Designing a minibinder against a Rad51-like protein from Hamiltosporidium

A tyrosine stands on a helix of the target, offering a partner both an aromatic face and a hydroxyl group. It belongs to the DNA recombination and repair protein Rad51-like C-terminal domain-containing protein of Hamiltosporidium, and the partner here is a 69-residue minibinder with two helices and an acidic tail.

Target sequence: MIYFQEDCFKEESLIEICTFPQIQINKLFLEMAKQKKKVFFMDTIGNIDLLIKHQNRNKEYECFRIFSISDFYDVCSILQSETGFYLFIDSITFVIEWNKYSIKPGEENHPKKIYNKLWDLIYSNNATIIVTNHYRPKLENGNKVYVPRLGNCFFRIISYRVLLKNNDNEIEYKVIVNDLNG

Starting binder: DEELEELLEALREVQEDNEFFRSIGSANLSDEELEELIEIGESIQEQFLTIFIALDEYYIEHDEYEDDD

Co-folded model of the target and the binder:
Amino acid sequence: MIYFQEDCFKEESLIEICTFPQIQINKLFLEMAKQKKKVFFMDTIGNIDLLIKHQNRNKEYECFRIFSISDFYDVCSILQSETGFYLFIDSITFVIEWNKYSIKPGEENHPKKIYNKLWDLIYSNNATIIVTNHYRPKLENGNKVYVPRLGNCFFRIISYRVLLKNNDNEIEYKVIVNDLNG
Amino acid sequence: DEELEELLEALREVQEDNEFFRSIGSANLSDEELEELIEIGESIQEQFLTIFIALDEYYIEHDEYEDDD
């Protein structure tokens, strides 16, 4: 069971939820958003808008569709005029990974700039930001294991890491608290 | 390399499908139509992530994998 009344998450922090493809994270996001007064969604691969219309037709959420890193920055600029809000991003993986596999010459991948923008919203606009990430294969001592994408640079800037696992129709989770800001 | 090029083309095609899918209007859809679109979006998400894993495994197999650190 995923726990969201959530004595374990501070406001004004960056929360990562790491999931598998078969775990449908957008239902979790809507459950987390239920009691929040001011909520925005960034949707890269998204079904959030459709799911809102299907499950809760009277609830107003503002959902921004992101097709590029430029769209990500444009939405961040819009949100700089807001204060005291929750921002759900499905998925930070896609925001960053688009340049890793880009076919356009001359585009640059600046993950640190993306991370700085998220923290600018947290510090300057009192945002609480929840992002999804995914797993990737890695060889450790000759064995294939699955680890969160985006590496230590990303881990160093998140406040909480939630590792989701699906065990026979039951979602289990583990919370890792990064002692970055206590 | 032919295998890598096929994976990158598959990624580009899924990117194009996603952009088309997200341009579709959802106003005045029945619950059944919304369920259908939600399933399509979930399929697109799975395709992206499957291709990312295949690319990761390609680089591991060819001893060219860069750690994210």

That tyrosine is target Tyr101, and both binder helices lean on it. Every structure and outcome here is computed, and none has been confirmed by experiment. Each step makes one or more replacements in the incumbent, the best design so far, and only an improvement is carried forward.

What happens when R12Q removes a positive charge from the first helix? The replacement is predicted to be neutral. Binder Arg12 rests against target Ile103, whereas the glutamine finds no steady partner. Binder Gln15 and Phe52 now reach Ile103, which may make up the difference.

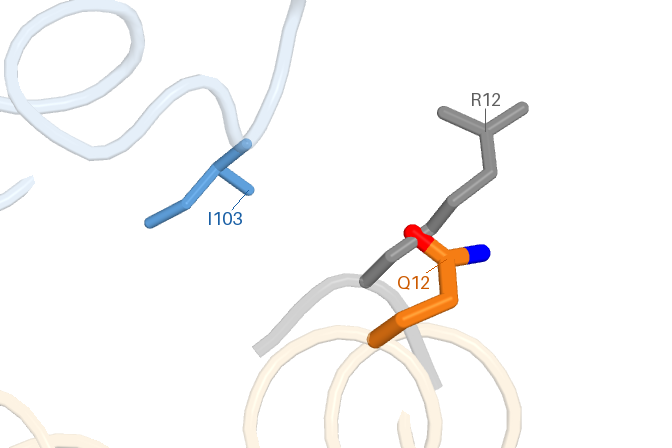
R12Q beside target Ile103, with the old side chain gray, the new one orange and the target's residues blue. The close-ups each come from a single predicted structure, whose polar contacts are dashed; a bond that most other predictions lack is treated as absent in the text.

Does shortening an amide side chain in the second helix, Q45N, matter? It is predicted to be tolerated, with no gain. Asparagine meets target Ile45 as glutamine does, so this contact seems not to need the extra methylene.

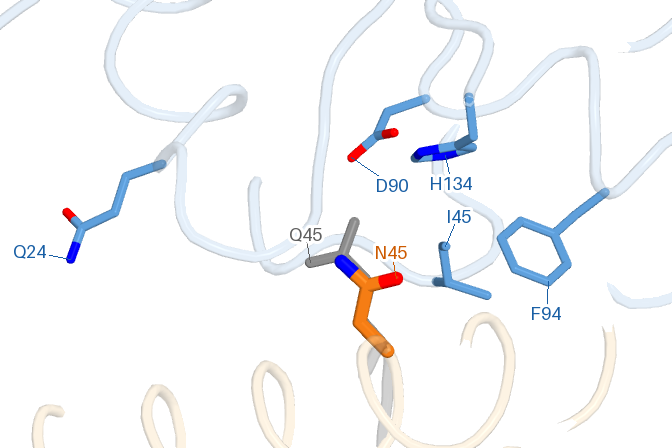
Q45N among target Gln24, Ile45, Asp90, Phe94 and His134.

How about D56W, an indole for a carboxylate late in the second helix? This is predicted to be strongly deleterious. Binder Asp56 forms a salt bridge with target Arg149 and a hydrogen bond with Tyr101. Tryptophan lies against target Arg136, Pro137 and Arg149 but makes neither polar interaction, and binder Ile53 leaves Pro137. Added surface apparently cannot substitute for a matched charge.

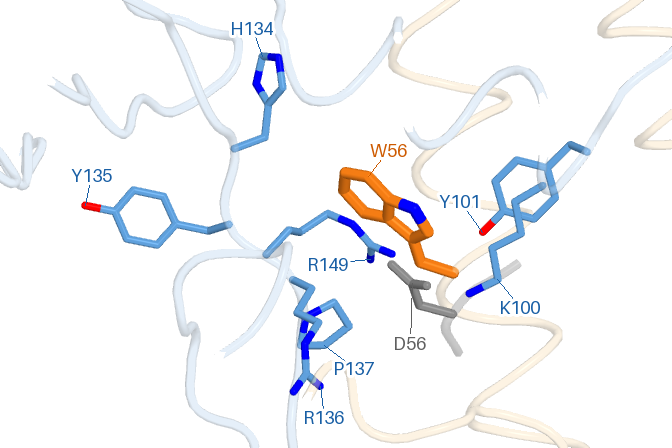
D56W with target Tyr101, Arg136, Pro137 and Arg149.

What does F52Q do, one helical turn earlier? Affinity is expected to stay about the same. Binder Phe52 covers target Phe94, Glu97 and Tyr101, and glutamine keeps only the tyrosine, while contacts along the first helix reshuffle. The contacts do not explain why losing the ring costs so little.

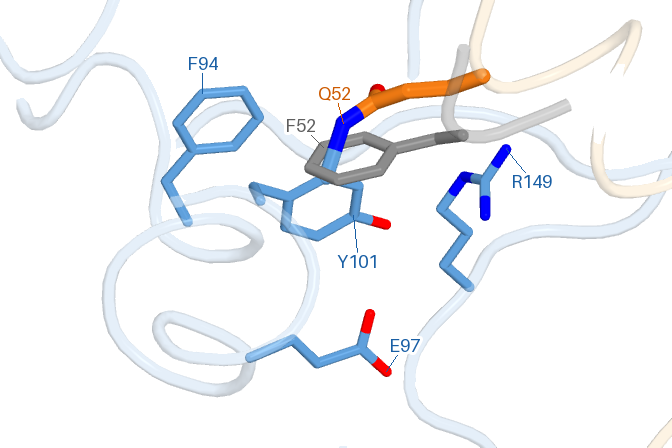
F52Q with target Phe94, Glu97, Tyr101 and Arg149.

Back on the first helix, how does the hydrophobic replacement R12I fare? It is predicted to be neutral. Like glutamine, isoleucine gives up the contact with target Ile103, this time with nothing gained elsewhere, suggesting that binder Arg12 contributes little.

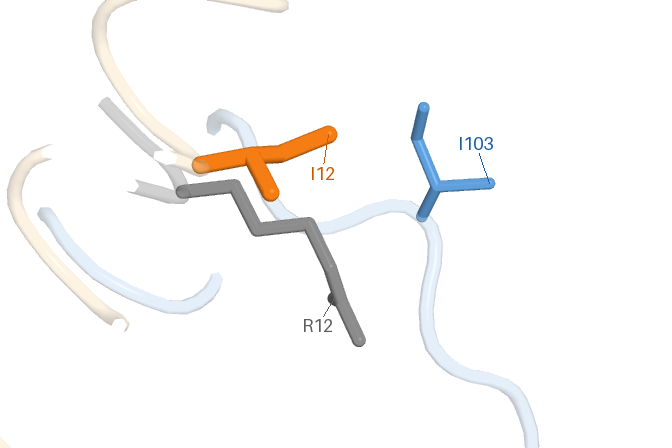
R12I beside target Ile103.

What follows from L49I/D56K/Y65I/D69N, spanning the second helix and tail? The variant is expected to be a far weaker binder, and it cannot be placed reliably on the target. In the incumbent, binder Leu49 sits against target Pro21, Phe94 and His134, while binder Tyr65 and Asp69 hydrogen-bond to target Arg136 and Asn152, respectively. A lysine facing target Arg149 is a plausible culprit, but the replacements cannot be separated.

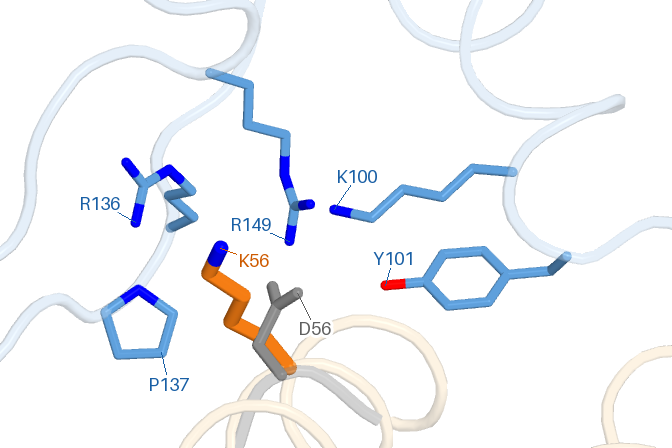
D56K laid onto the earlier design's pose, near target Lys100, Tyr101 and Arg149.

And E42Y, in the middle of the second helix? It is predicted to be beneficial, and the variant becomes the incumbent. Binder Glu42 only grazes target Gln24 and Asn47. Tyrosine settles against both and hydrogen-bonds to target Asn26. These uncharged amides probably suit a ring they can lie against, tipped with a polar group.

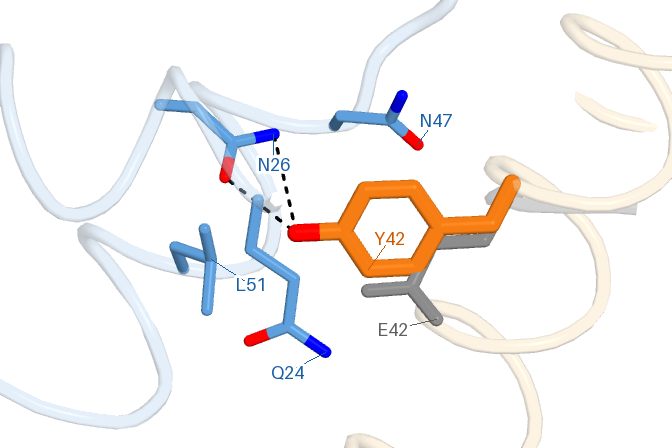
E42Y with target Gln24, Asn26, Asn47 and Leu51.

What does an aromatic ring do in the first helix, with L11F? The predicted effect is neutral. Binder Leu11 already touches target Tyr101, and phenylalanine extends that contact to Trp98. A new contact need not mean a better design, and the leucine stays.

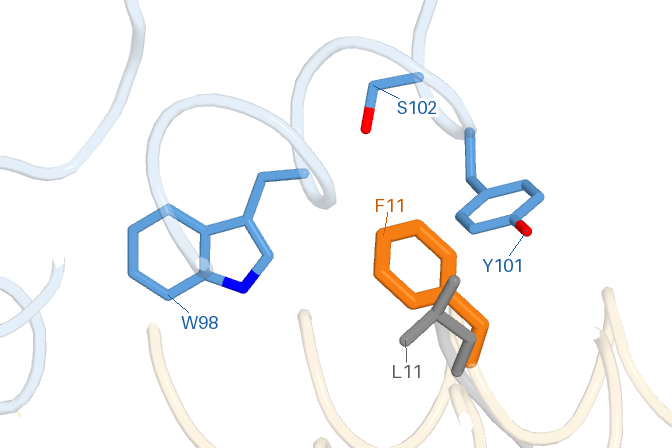
L11F with target Trp98, Tyr101 and Ser102.

How does the nonpolar set G41L/F52L/Y59F/Y65F compare? It is predicted to be tolerated, without advantage. Binder Leu41 reaches target Gly46 and Asn47, while binder Leu52 trades the Phe94 patch on the target for Arg149. Binder Phe59 meets target Tyr101, and binder Phe65 stays on target Arg136 without the tyrosine's hydrogen bonds. Gains and losses may cancel.

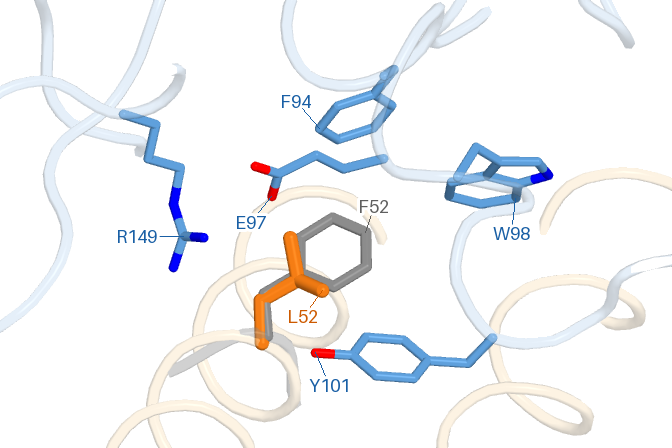
F52L with target Phe94, Glu97, Trp98, Tyr101 and Arg149.

What if Q45H puts an imidazole in the second helix? Little change in affinity is expected. In this incumbent, binder Gln45 rests on target Phe94, and histidine adds target Ile45. Small shifts elsewhere, including binder Tyr42 easing off target Asn47, may offset that.

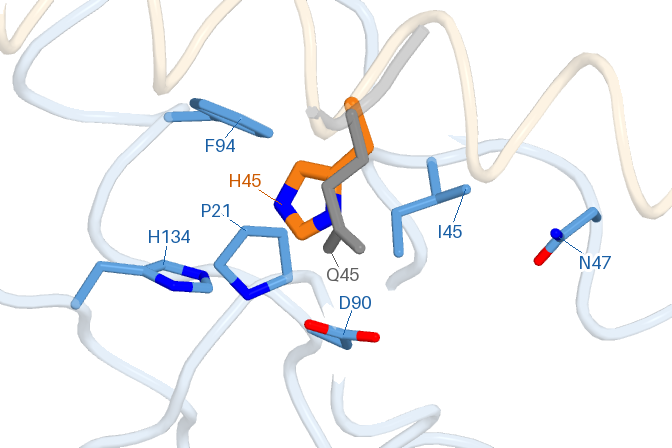
Q45H with target Ile45, Asn47, Phe94 and His134.

Where does N18K/S26N/E35K/I38G, in and around the connecting loop, lead? It is expected to reduce affinity. Binder Ile38 nestles among target Leu50, Leu51 and His54, a patch that glycine scarcely reaches. Binder Lys35 loses the glutamate's hydrogen bond to His54, position 26 switches its hydrogen bond from target Lys53 to Asp49, and position 18 remains peripheral. Lost hydrophobic packing and a glycine within a helix are likely costs, though neither is isolated.

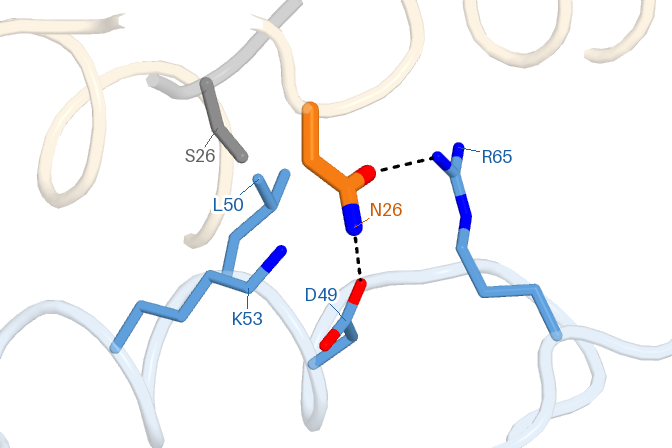
S26N with target Asp49, Leu50, Lys53 and Arg65.

What about F21H/G25I/L34F/D69N, which alters that same region and the tail's tip? This is predicted to be advantageous, and all four replacements enter the incumbent. Binder Ile25 reaches target Leu50 and Lys53 from the loop, where glycine had no lasting contact. Binder Phe34 covers target Leu50, Leu51 and His54, where leucine met Lys53 and His54. Meanwhile, binder His21 only brushes the phenylalanine's former partners, target Ile45 and Leu50, and binder Asn69 loses the hydrogen bond to target Asn152. Better burial of the target's leucines is a reasonable reading, but the credit belongs to the set.

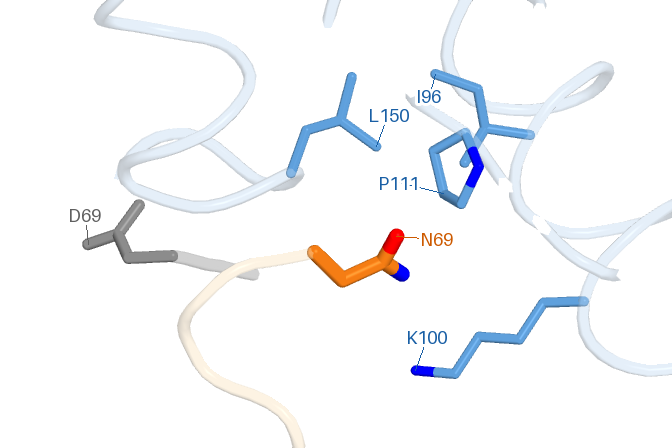
D69N, with the old binder laid onto the new pose, near target Ile96, Lys100, Pro111 and Leu150.

How does this incumbent respond to E19L/G41Y/L49N/D56E? The set is predicted to be severely damaging, leaving no trustworthy arrangement of the complex. Beforehand, binder Glu19 lies on target Phe67, and binder Leu49 on target Phe94 and His134. Making that leucine polar, adding bulk near target Ile45, or lengthening the acid paired with target Arg149 could each contribute.

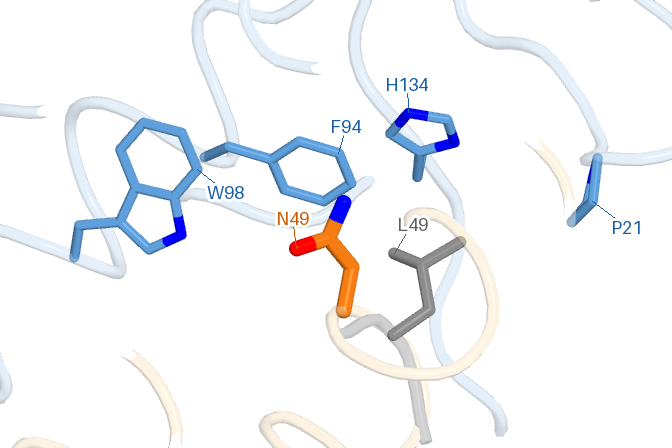
L49N laid onto the earlier design's pose, near target Pro21, Phe94, Trp98 and His134.

What comes of R22Y/G41M/L55I/Y65E? The variant is expected to be a weaker binder. Binder Tyr22 keeps the arginine's contacts with target Arg65 and Phe67, binder Ile55 stays on target Tyr101, and binder Met41 gains target Ile45. However, binder Glu65 loses the tyrosine's hold on target Arg136 despite its complementary charge, and binder Tyr59 leaves Tyr101. Those losses may account for the decline.

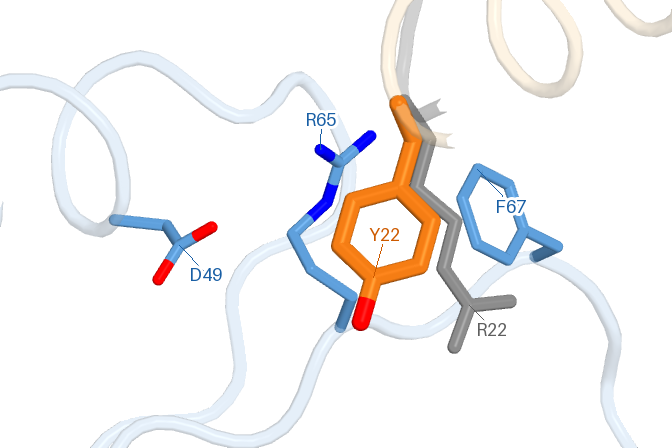
R22Y with target Asp49, Arg65 and Phe67.

Binder Arg22 lies beside target Arg65, so what does reversing its charge with R22D do? It is expected to reduce affinity sharply. Arginine stretches along target Arg65 and Phe67, whereas aspartate holds neither. The first helix also loses contacts farther away, with binder Leu8 and Leu11 leaving target Tyr101. Reach and packing appear to matter more here than opposite charges.

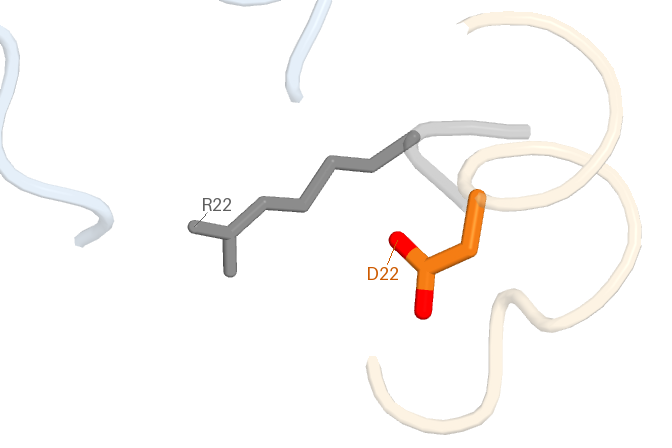
R22D, with the old binder laid onto the new pose and no target residue near enough to draw.

What is the effect of N18L/R22Q/Q45E/N69D? The combination is predicted to be neutral. Binder Gln22 keeps target Phe67 and hydrogen-bonds to Arg65, suggesting that a positive charge is dispensable there. Binder Leu18 exchanges hydrogen bonds to target Thr44 and Arg65 for packing against Ile45 and Trp98. Binder Glu45 hydrogen-bonds to target Asn47 but approaches the like-charged Asp90, and binder Asp69 hardly engages.

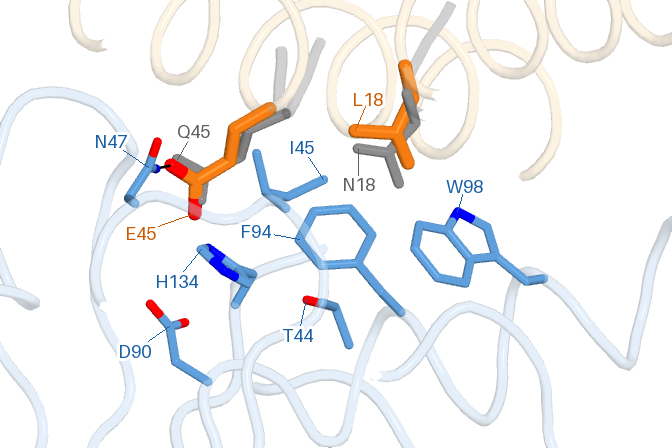
Q45E and N18L with target Thr44, Ile45, Asn47, Asp90, Phe94 and Trp98.

How does R22A/G41A/D56I/Y59A, spread over both helices, turn out? It is predicted to be highly deleterious, and no dependable binding geometry emerges. The set removes the binder side chains that meet target Arg65, Phe67 and Arg149, along with a ring resting on target Tyr101. This agrees with the single replacements at binder positions 22 and 56, although the blame cannot be divided.

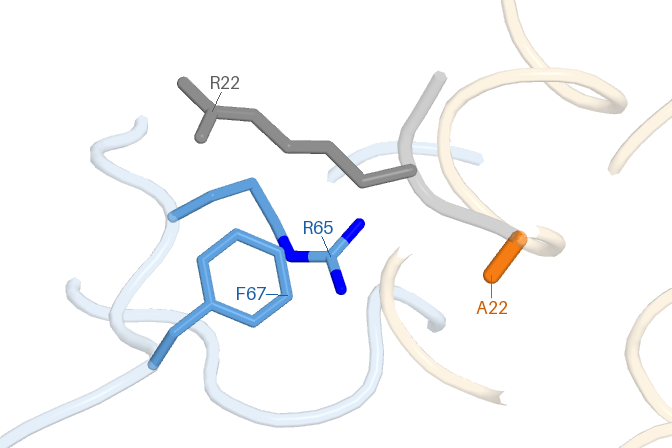
R22A laid onto the earlier design's pose, beside target Arg65 and Phe67.

The best design overall is the incumbent from the twelfth step, carrying F21H/G25I/L34F/E42Y/D69N. It is expected to be a far stronger binder than the starting design, and its interface is predicted with confidence.

Final binder: DEELEELLEALREVQEDNEFHRSIISANLSDEEFEELIEIGYSIQEQFLTIFIALDEYYIEHDEYEDDN

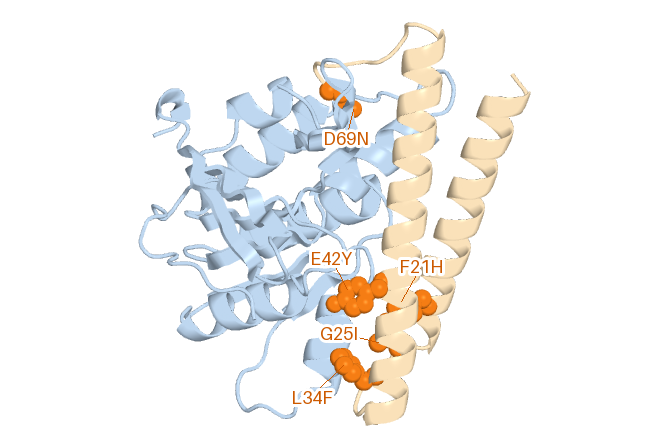
The whole final complex, with the target pale blue, the binder pale orange and side chains that differ from the start as orange spheres.

What, then, does this target want? The predictions favor an aspartate at binder position 56 facing target Arg149, a long side chain such as arginine at position 22 reaching target Arg65 and Phe67, and a tyrosine at position 42 beside target Asn26 and Asn47. Single replacements support each of these. On the less direct evidence of combined replacements, they also favor hydrophobic side chains at binder positions 25, 34 and 38 around target Leu50, a leucine at position 49 against target Phe94 and His134, and an aromatic ring at position 65 on target Arg136.

Binder positions 11, 12, 45 and 52 accept the alternatives tried with little predicted change. What the predictions disfavor is trading the salt bridge at binder position 56 for bulk, placing a short acid at position 22 and, probably, stripping side chains from the target's hydrophobic patches.